# Changes to a minibinder against ZapA

The target is the archaeal cell division protein ZapA.

Target sequence: MEIQIKMVSAASEVFNYKKKNPIAIHEEIFQHVSDHIKEQRIRDGHIKLAMIAAAGKAFEIANKNPDLSEKEQLKQFVDHIPEILASIEED

Starting minibinder sequence: MSELERLYDRLFRIIVREARRRMRESGDGGDEVLRDLMERLGELNAAHLALVRREEREERRRRRSQ

Predicted starting complex, target first:
């Protein structure tokens, strides 16, 4: 459950950053996510990987749906959590 | 458009699974694997957006031809 909470926090940071910086490029988005991971004091590589994957998906959602509110973007993101986790935990 | 989404989803999964594999093989793996993951996902997202915009332009041309 902690990993899903961290994934949502990373996605939220992406959506918020993109709203404030509409022309942000991926380097800026991932620098922001890296800073967020540091601020949250995440040390587990598996959790960091999940947060970065979540950020990538969030950035894609934001790019395709720029007119949706942050809340609506988060709702769409949550639907992808099982798929992202499956990719991370696949045998 | 849905074909582009399916392609994106497939490539996203491949990139993430490869990063997971590298993390396991490198033990902790650390910063290099994560930095590469960020770069690959960023490149994927940029390429996908470009293809979406190209498809939108082609659709407009087809409609003008009708």
């Amino acid at each position: 459950m902690e990993i899903q909470i961290k994934m949502v926090s990373a996605a939220s940071e992406v959506f918020n950053y993109k709203k404030k910086n509409p022309i942000a490029i991926h380097e800026e988005i991932f620098q922001h996510v890296s800073d967020h991971i540091k601020e949250q004091r995440i040390r587990d590589g598996h959790i960091k990987l999940a947060m970065i994957a979540a950020a990538g998906k969030a950035f894609e959602i934001a790019n395709k749906n720029p007119d949706l509110s942050e809340k609506e973007q988060l709702k769409q993101f949550v639907d992808h959590i099982p798929e992202i986790l499956a990719s991370i935990e696949e045998d | 458009m849905s074909e582009l989404e399916r392609l994106y989803d497939r490539l996203f999964r491949i990139i993430v699974r490869e990063a997971r594999r590298r993390m396991r093989e490198s033990g902790d793996g650390g910063d290099e694997v994560l930095r590469d993951l960020m770069e690959r996902l960023g490149e994927l997202n940029a390429a996908h957006l470009a293809l979406v915009r190209r498809e939108e332009r082609e659709e407009r041309r087809r409609r003008r031809s009708q």

Every structure and binding outcome here is a computed prediction, not a measurement.

1. The first mutant is R20L+L34I. On binder helix 1, Arg20 lies against ZapA's Leu49, Ile88 and Glu90 and hydrogen-bonds to the Ile88 backbone; on helix 2, Leu34 touches ZapA's Lys48, Leu49 and Ile52. Predicted affinity stands far below that of the starting design, which remains the working design. Leu20 keeps only its packing with Ile88, and Ile34 loses Ile52. A new salt bridge from binder Asp31 to target Lys48 apparently cannot compensate, though neither change can be blamed alone.

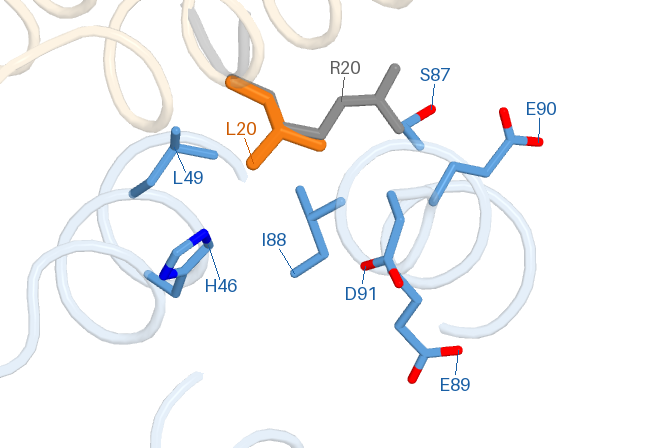
R20L, with the old side chain gray, the new one orange and target residues blue, including Leu49, Ile88 and Glu90. Dashes in these pictures mark polar contacts in a single prediction; some don't hold up in repeat predictions, and the text doesn't count them.

2. D9Y+A19L alters helix 1, where Asp9 forms a salt bridge with ZapA's Lys57 and Ala19 grazes its Leu49. Computed affinity is greatly diminished versus the working design. No reliable bound arrangement emerges, so new contacts cannot be read. The cause could be the lost charge pair, crowding by the larger leucine, or both.

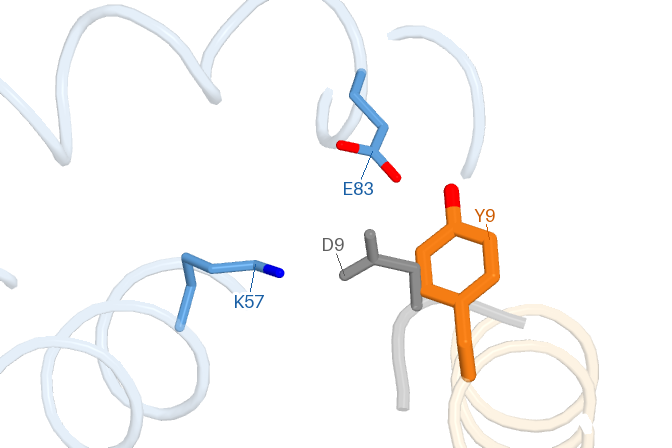
D9Y laid onto the working design's pose, beside target Lys57 and Glu83.

3. In V16A+E43K, the helix 1 valine being replaced rests on ZapA's Ala53 and Ser87, while the helix 2 glutamate only brushes its His26. The pair is predicted to compromise affinity severely, and the binder cannot be placed with confidence. Alanine may leave a gap where valine fits, but the charge reversal could also contribute.

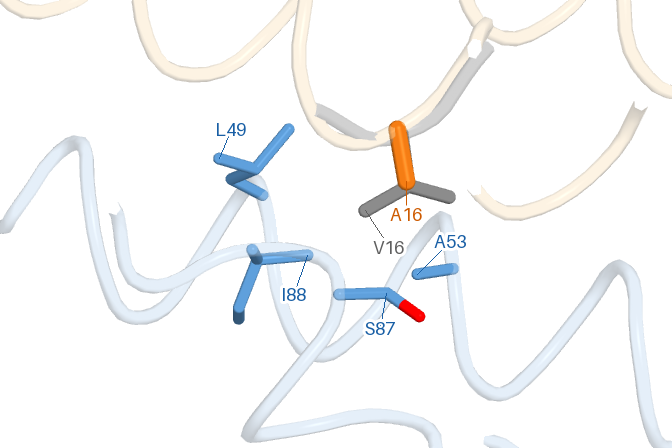
V16A among target Leu49, Ala53, Ser87 and Ile88.

4. R20K+G42Y replaces the arginine bonded to ZapA's Ile88 backbone and a helix 2 glycine lightly touching its His26 and Phe30. Modelled association is strongly disfavored relative to the working design, with no dependable structure for the complex. Lysine preserves the charge, whereas tyrosine adds a large ring close to the target, so crowding at position 42 is a plausible but unproven cause.

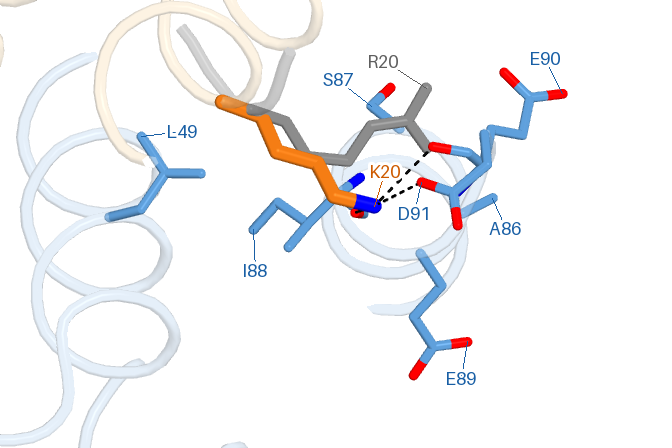
R20K with target Leu49 and the stretch from Ala86 to Asp91.

5. R13D reverses the charge of a helix 1 residue in marginal contact with ZapA's Glu83 and Ser87. Its predicted binding outperforms the working design, and the change is carried forward. Asp13 hydrogen-bonds to Ser87, and binder Arg17 gains a hydrogen bond to the target's Ala86 backbone, although binder Glu5 stops packing against target Lys64. A short polar side chain seems to suit this spot better than a long arginine.

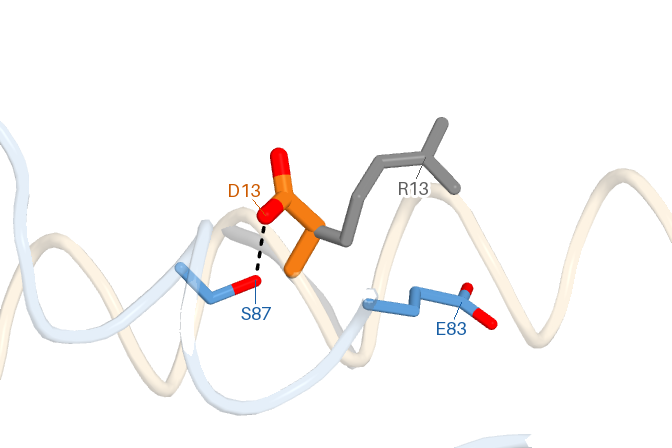
R13D beside target Glu83 and Ser87.

6. E5Q+R20G changes two helix 1 residues. Glu5 forms a salt bridge with ZapA's Lys64, and Arg20 lies along its Ile88, Glu89 and Glu90, bonding to the Ile88 backbone. With both installed, the design is expected to be a superior binder, and it becomes the working design. Gln5 hydrogen-bonds to target Glu60 and Lys64, while Gly20 makes little contact. Binder Arg24 takes over the Ile88 backbone bond, Ala19 settles against target Leu49, and the Gly42 backbone bonds to target His26. Removing a bulky arginine may let the helices seat differently, and glutamine may ease repulsion from Glu60; the two effects cannot be separated.

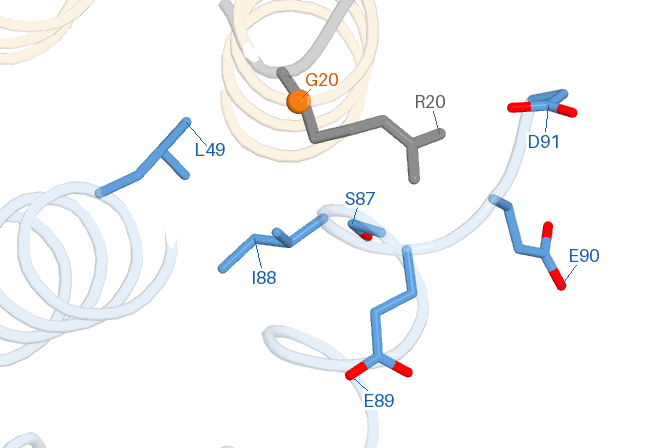
R20G with target Leu49 and the stretch from Ser87 to Asp91.

7. R24Y replaces the helix 1 arginine that now hydrogen-bonds to the backbone of ZapA's Ile88 and Glu90. Predicted affinity falls far below that of the working design, and the binding geometry becomes uncertain. Backbone carbonyls are often exposed where a helix ends, as ZapA's does here, and a rigid tyrosine probably cannot match arginine's flexible reach and multiple hydrogen-bond donors.

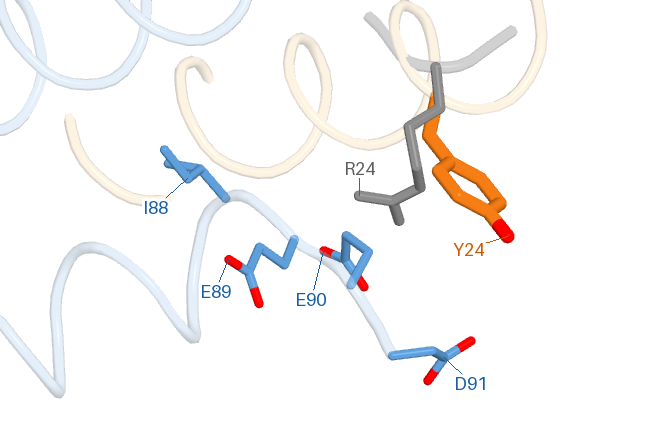
R24Y near target Ile88, Glu89, Glu90 and Asp91.

8. G42E adds a charged side chain on helix 2, where the glycine backbone hydrogen-bonds to ZapA's His26. Computed affinity is sharply diminished versus the working design, with no trustworthy pose. Together with the earlier tyrosine mutant, this suggests that the helix passes too close to the target to accept a sizeable side chain.

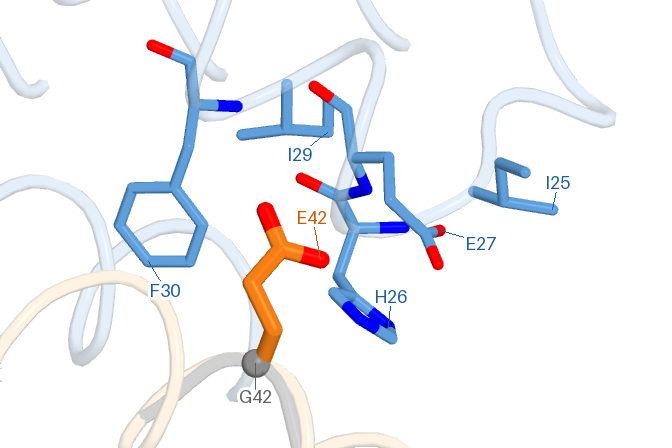
G42E laid onto the working design's pose, near target His26, Glu27 and Phe30.

9. M38G removes a helix 2 side chain nestled against ZapA's Phe30 and Ile52. The change is predicted to compromise affinity heavily. Gly38 scarcely reaches either residue, and binder Phe12, Ala19 and Leu41 lose their packing with target Ala53, Leu49 and Phe30, respectively. Methionine appears to support the surrounding hydrophobic interface, and glycine may also loosen the helix.

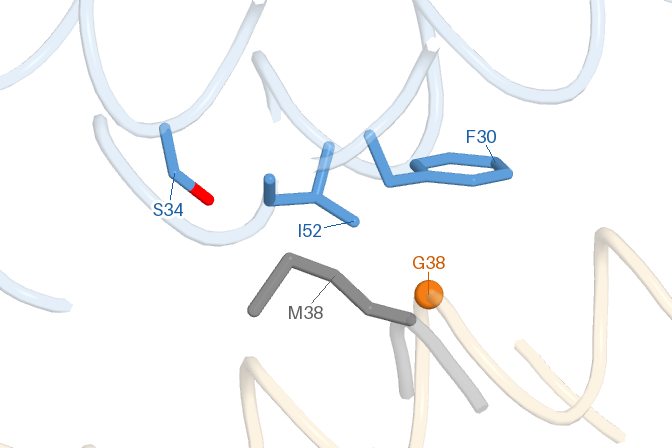
M38G with target Phe30, Ser34 and Ile52.

10. M38F+E43Q exchanges that same methionine, between ZapA's Phe30 and Ile52, for an aromatic residue and neutralizes the glutamate skimming its His26. Modelled association is strongly disfavored relative to the working design. Phe38 keeps Phe30 and makes a backbone hydrogen bond to His26, but loses Ile52; Gln43 has no lasting contact. Binder Ala19 and Leu41 again lose their packing, and Asp9 sits near the like-charged target Glu60. Shape therefore seems to matter at position 38 as well as hydrophobicity, although E43Q may contribute.

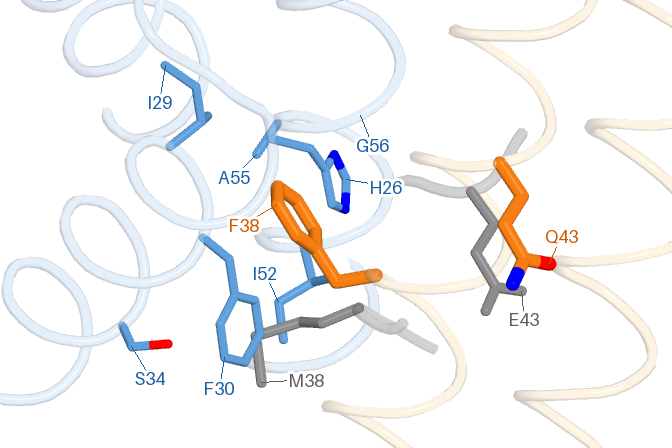
M38F+E43Q with target residues including His26, Phe30 and Ile52.

11. D13N+V52R changes the helix 1 aspartate bonded to ZapA's Ser87 and a helix 2 valine with no consistent target contact. Predicted binding outperforms the working design, and both changes are kept. Asn13 hydrogen-bonds to target Glu83 and Arg52 lies against target Lys64, while binder Arg17 leaves Ser87. A neutral amide plausibly suits the nearby glutamate, and arginine's length may extend the interface, but neither earns the credit alone.

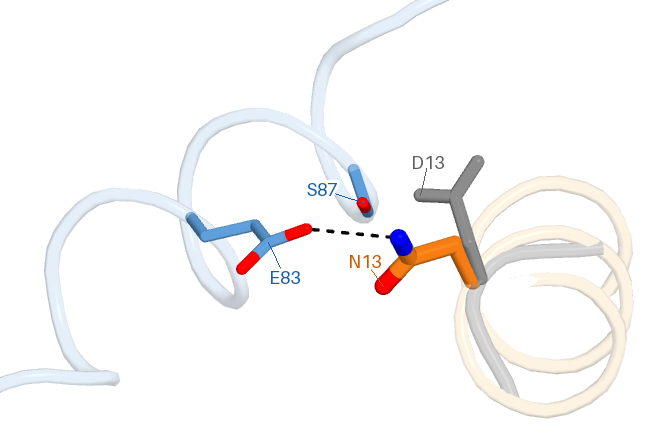
D13N beside target Glu83 and Ser87.

12. A19G+M23H alters two helix 1 residues that rest on ZapA's Leu49, with Met23 also touching its Gly45. The mutant is expected to be a far inferior binder to the working design, and its placement is unresolved. Glycine removes a methyl group and histidine is more polar than methionine, so either could spoil the nonpolar cover over Leu49.

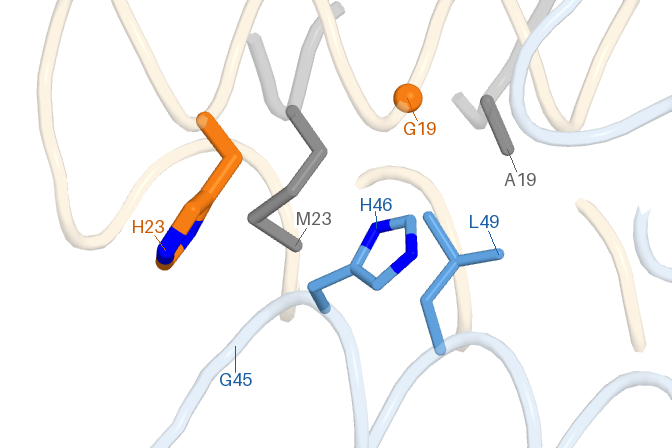
A19G+M23H laid onto the working design's pose, near target Gly45, His46 and Leu49.

13. M23H+N45V again replaces the methionine over ZapA's Gly45 and Leu49, along with a helix 2 asparagine that bonds to the target's Gly56 backbone and touches its Phe59. Predicted affinity stands far below that of the working design, without a reliable complex. Valine's side chain cannot hydrogen-bond, which may matter. Histidine, shared with the previous mutant, is also suspect but has not been tested alone.

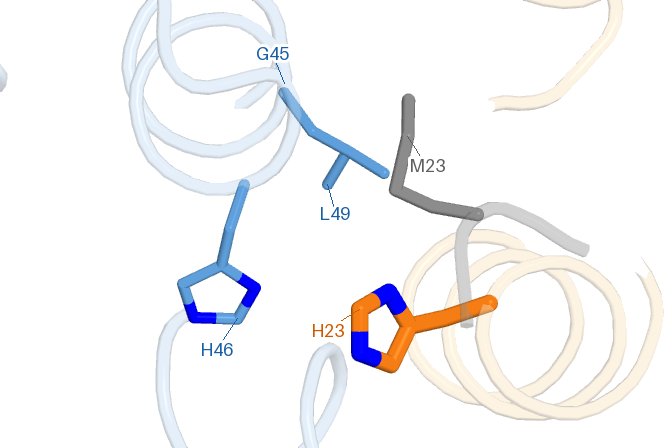
M23H laid onto the working design's pose, beside target Gly45, His46 and Leu49.

14. G30E changes a glycine in the binder's loop that has no stable contact with ZapA. Computed affinity is roughly retained, and the working design stays as it is. Glu30 touches target Gly45 and forms a salt bridge with target Lys48. An exposed charge pair may gain little over each partner's interactions with water.

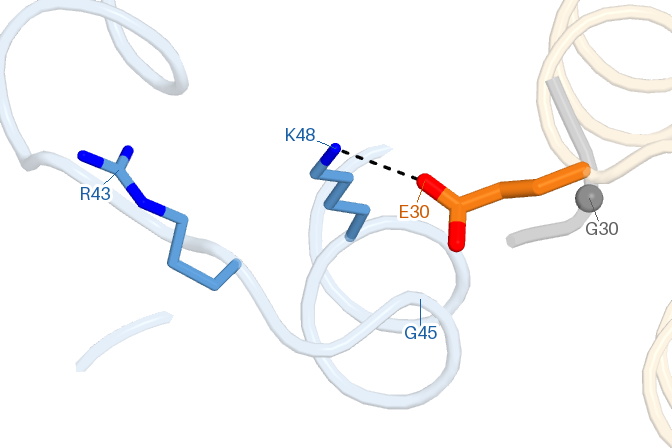
G30E near target Arg43, Gly45 and Lys48.

15. L37F+M38A changes neighbors on helix 2: Leu37 contacts ZapA's Leu49 and Ile52, and Met38 its Phe30 and Ile52. The pair is predicted to compromise affinity severely. Phe37 keeps leucine's partners and adds target Ala53, but Ala38 hardly reaches the target. Binder Leu41 gains target Ile52, while Val16 loses Ala53. As with M38G, the missing methionine packing is the likely cost.

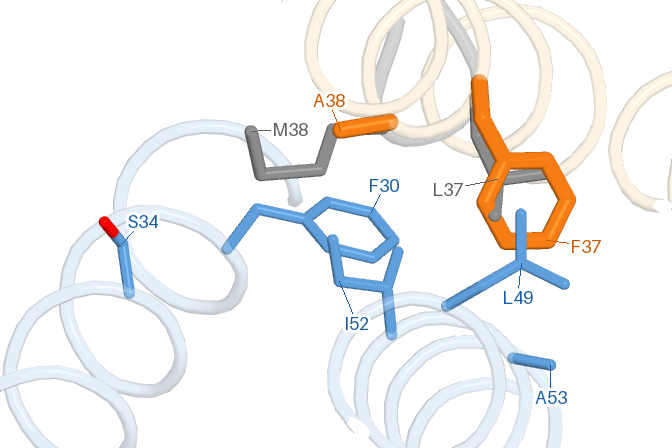
L37F+M38A with target Phe30, Ser34, Leu49, Ile52 and Ala53.

16. G30E+L37F replaces the unengaged loop glycine and the leucine against ZapA's Leu49 and Ile52. Modelled association is about on par with the working design, and neither change is kept. Glu30 pairs with target Lys48, Phe37 again gains Ala53 as binder Val16 loses it, and Leu41 gains Ile52. Phenylalanine thus seems tolerated, pointing to M38A as the main problem in the previous mutant.

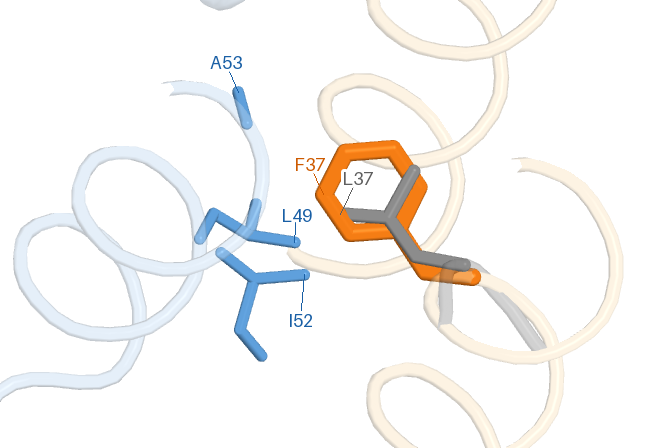
L37F among target Leu49, Ile52 and Ala53.

The best design overall is mutant 11, which carries E5Q+R13N+R20G+V52R relative to the start. Its predicted binding is far better than the starting design's, and its interface is modelled with confidence.

Final sequence: MSELQRLYDRLFNIIVREAGRRMRESGDGGDEVLRDLMERLGELNAAHLALRRREEREERRRRRSQ

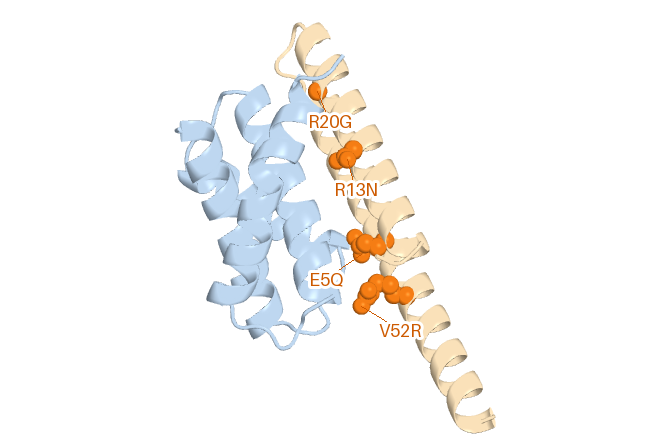
The whole final complex, with the target pale blue, the binder pale orange and side chains that differ from the start as orange spheres.

The predictions favor a closely fitted hydrophobic center. Binder Met38 covers ZapA's Phe30 and Ile52, supported by Leu34, Leu37 and Leu41. Binder Ala19 and Met23 cover target Leu49, while Phe12 and Val16 meet target Ala53. The evidence is firmest for flexible methionine at 38, glycine at 42 beside target His26, and arginine at 24, which bonds to the target's Ile88 and Glu90 backbone and pairs with its Asp91.

Around that center, the favored design has amides at binder positions 5 and 13, glycine at 20 and arginine at 52. It also keeps Asp9 against target Lys57 and Asn45 against the target's Gly56 backbone, though all these preferences rest on paired changes. The predictions argue against shrinking position 38, adding bulk at 42, or putting an aromatic ring at 24 or probably 38. Extra contacts from positions 30 and 37 bring no clear predicted gain.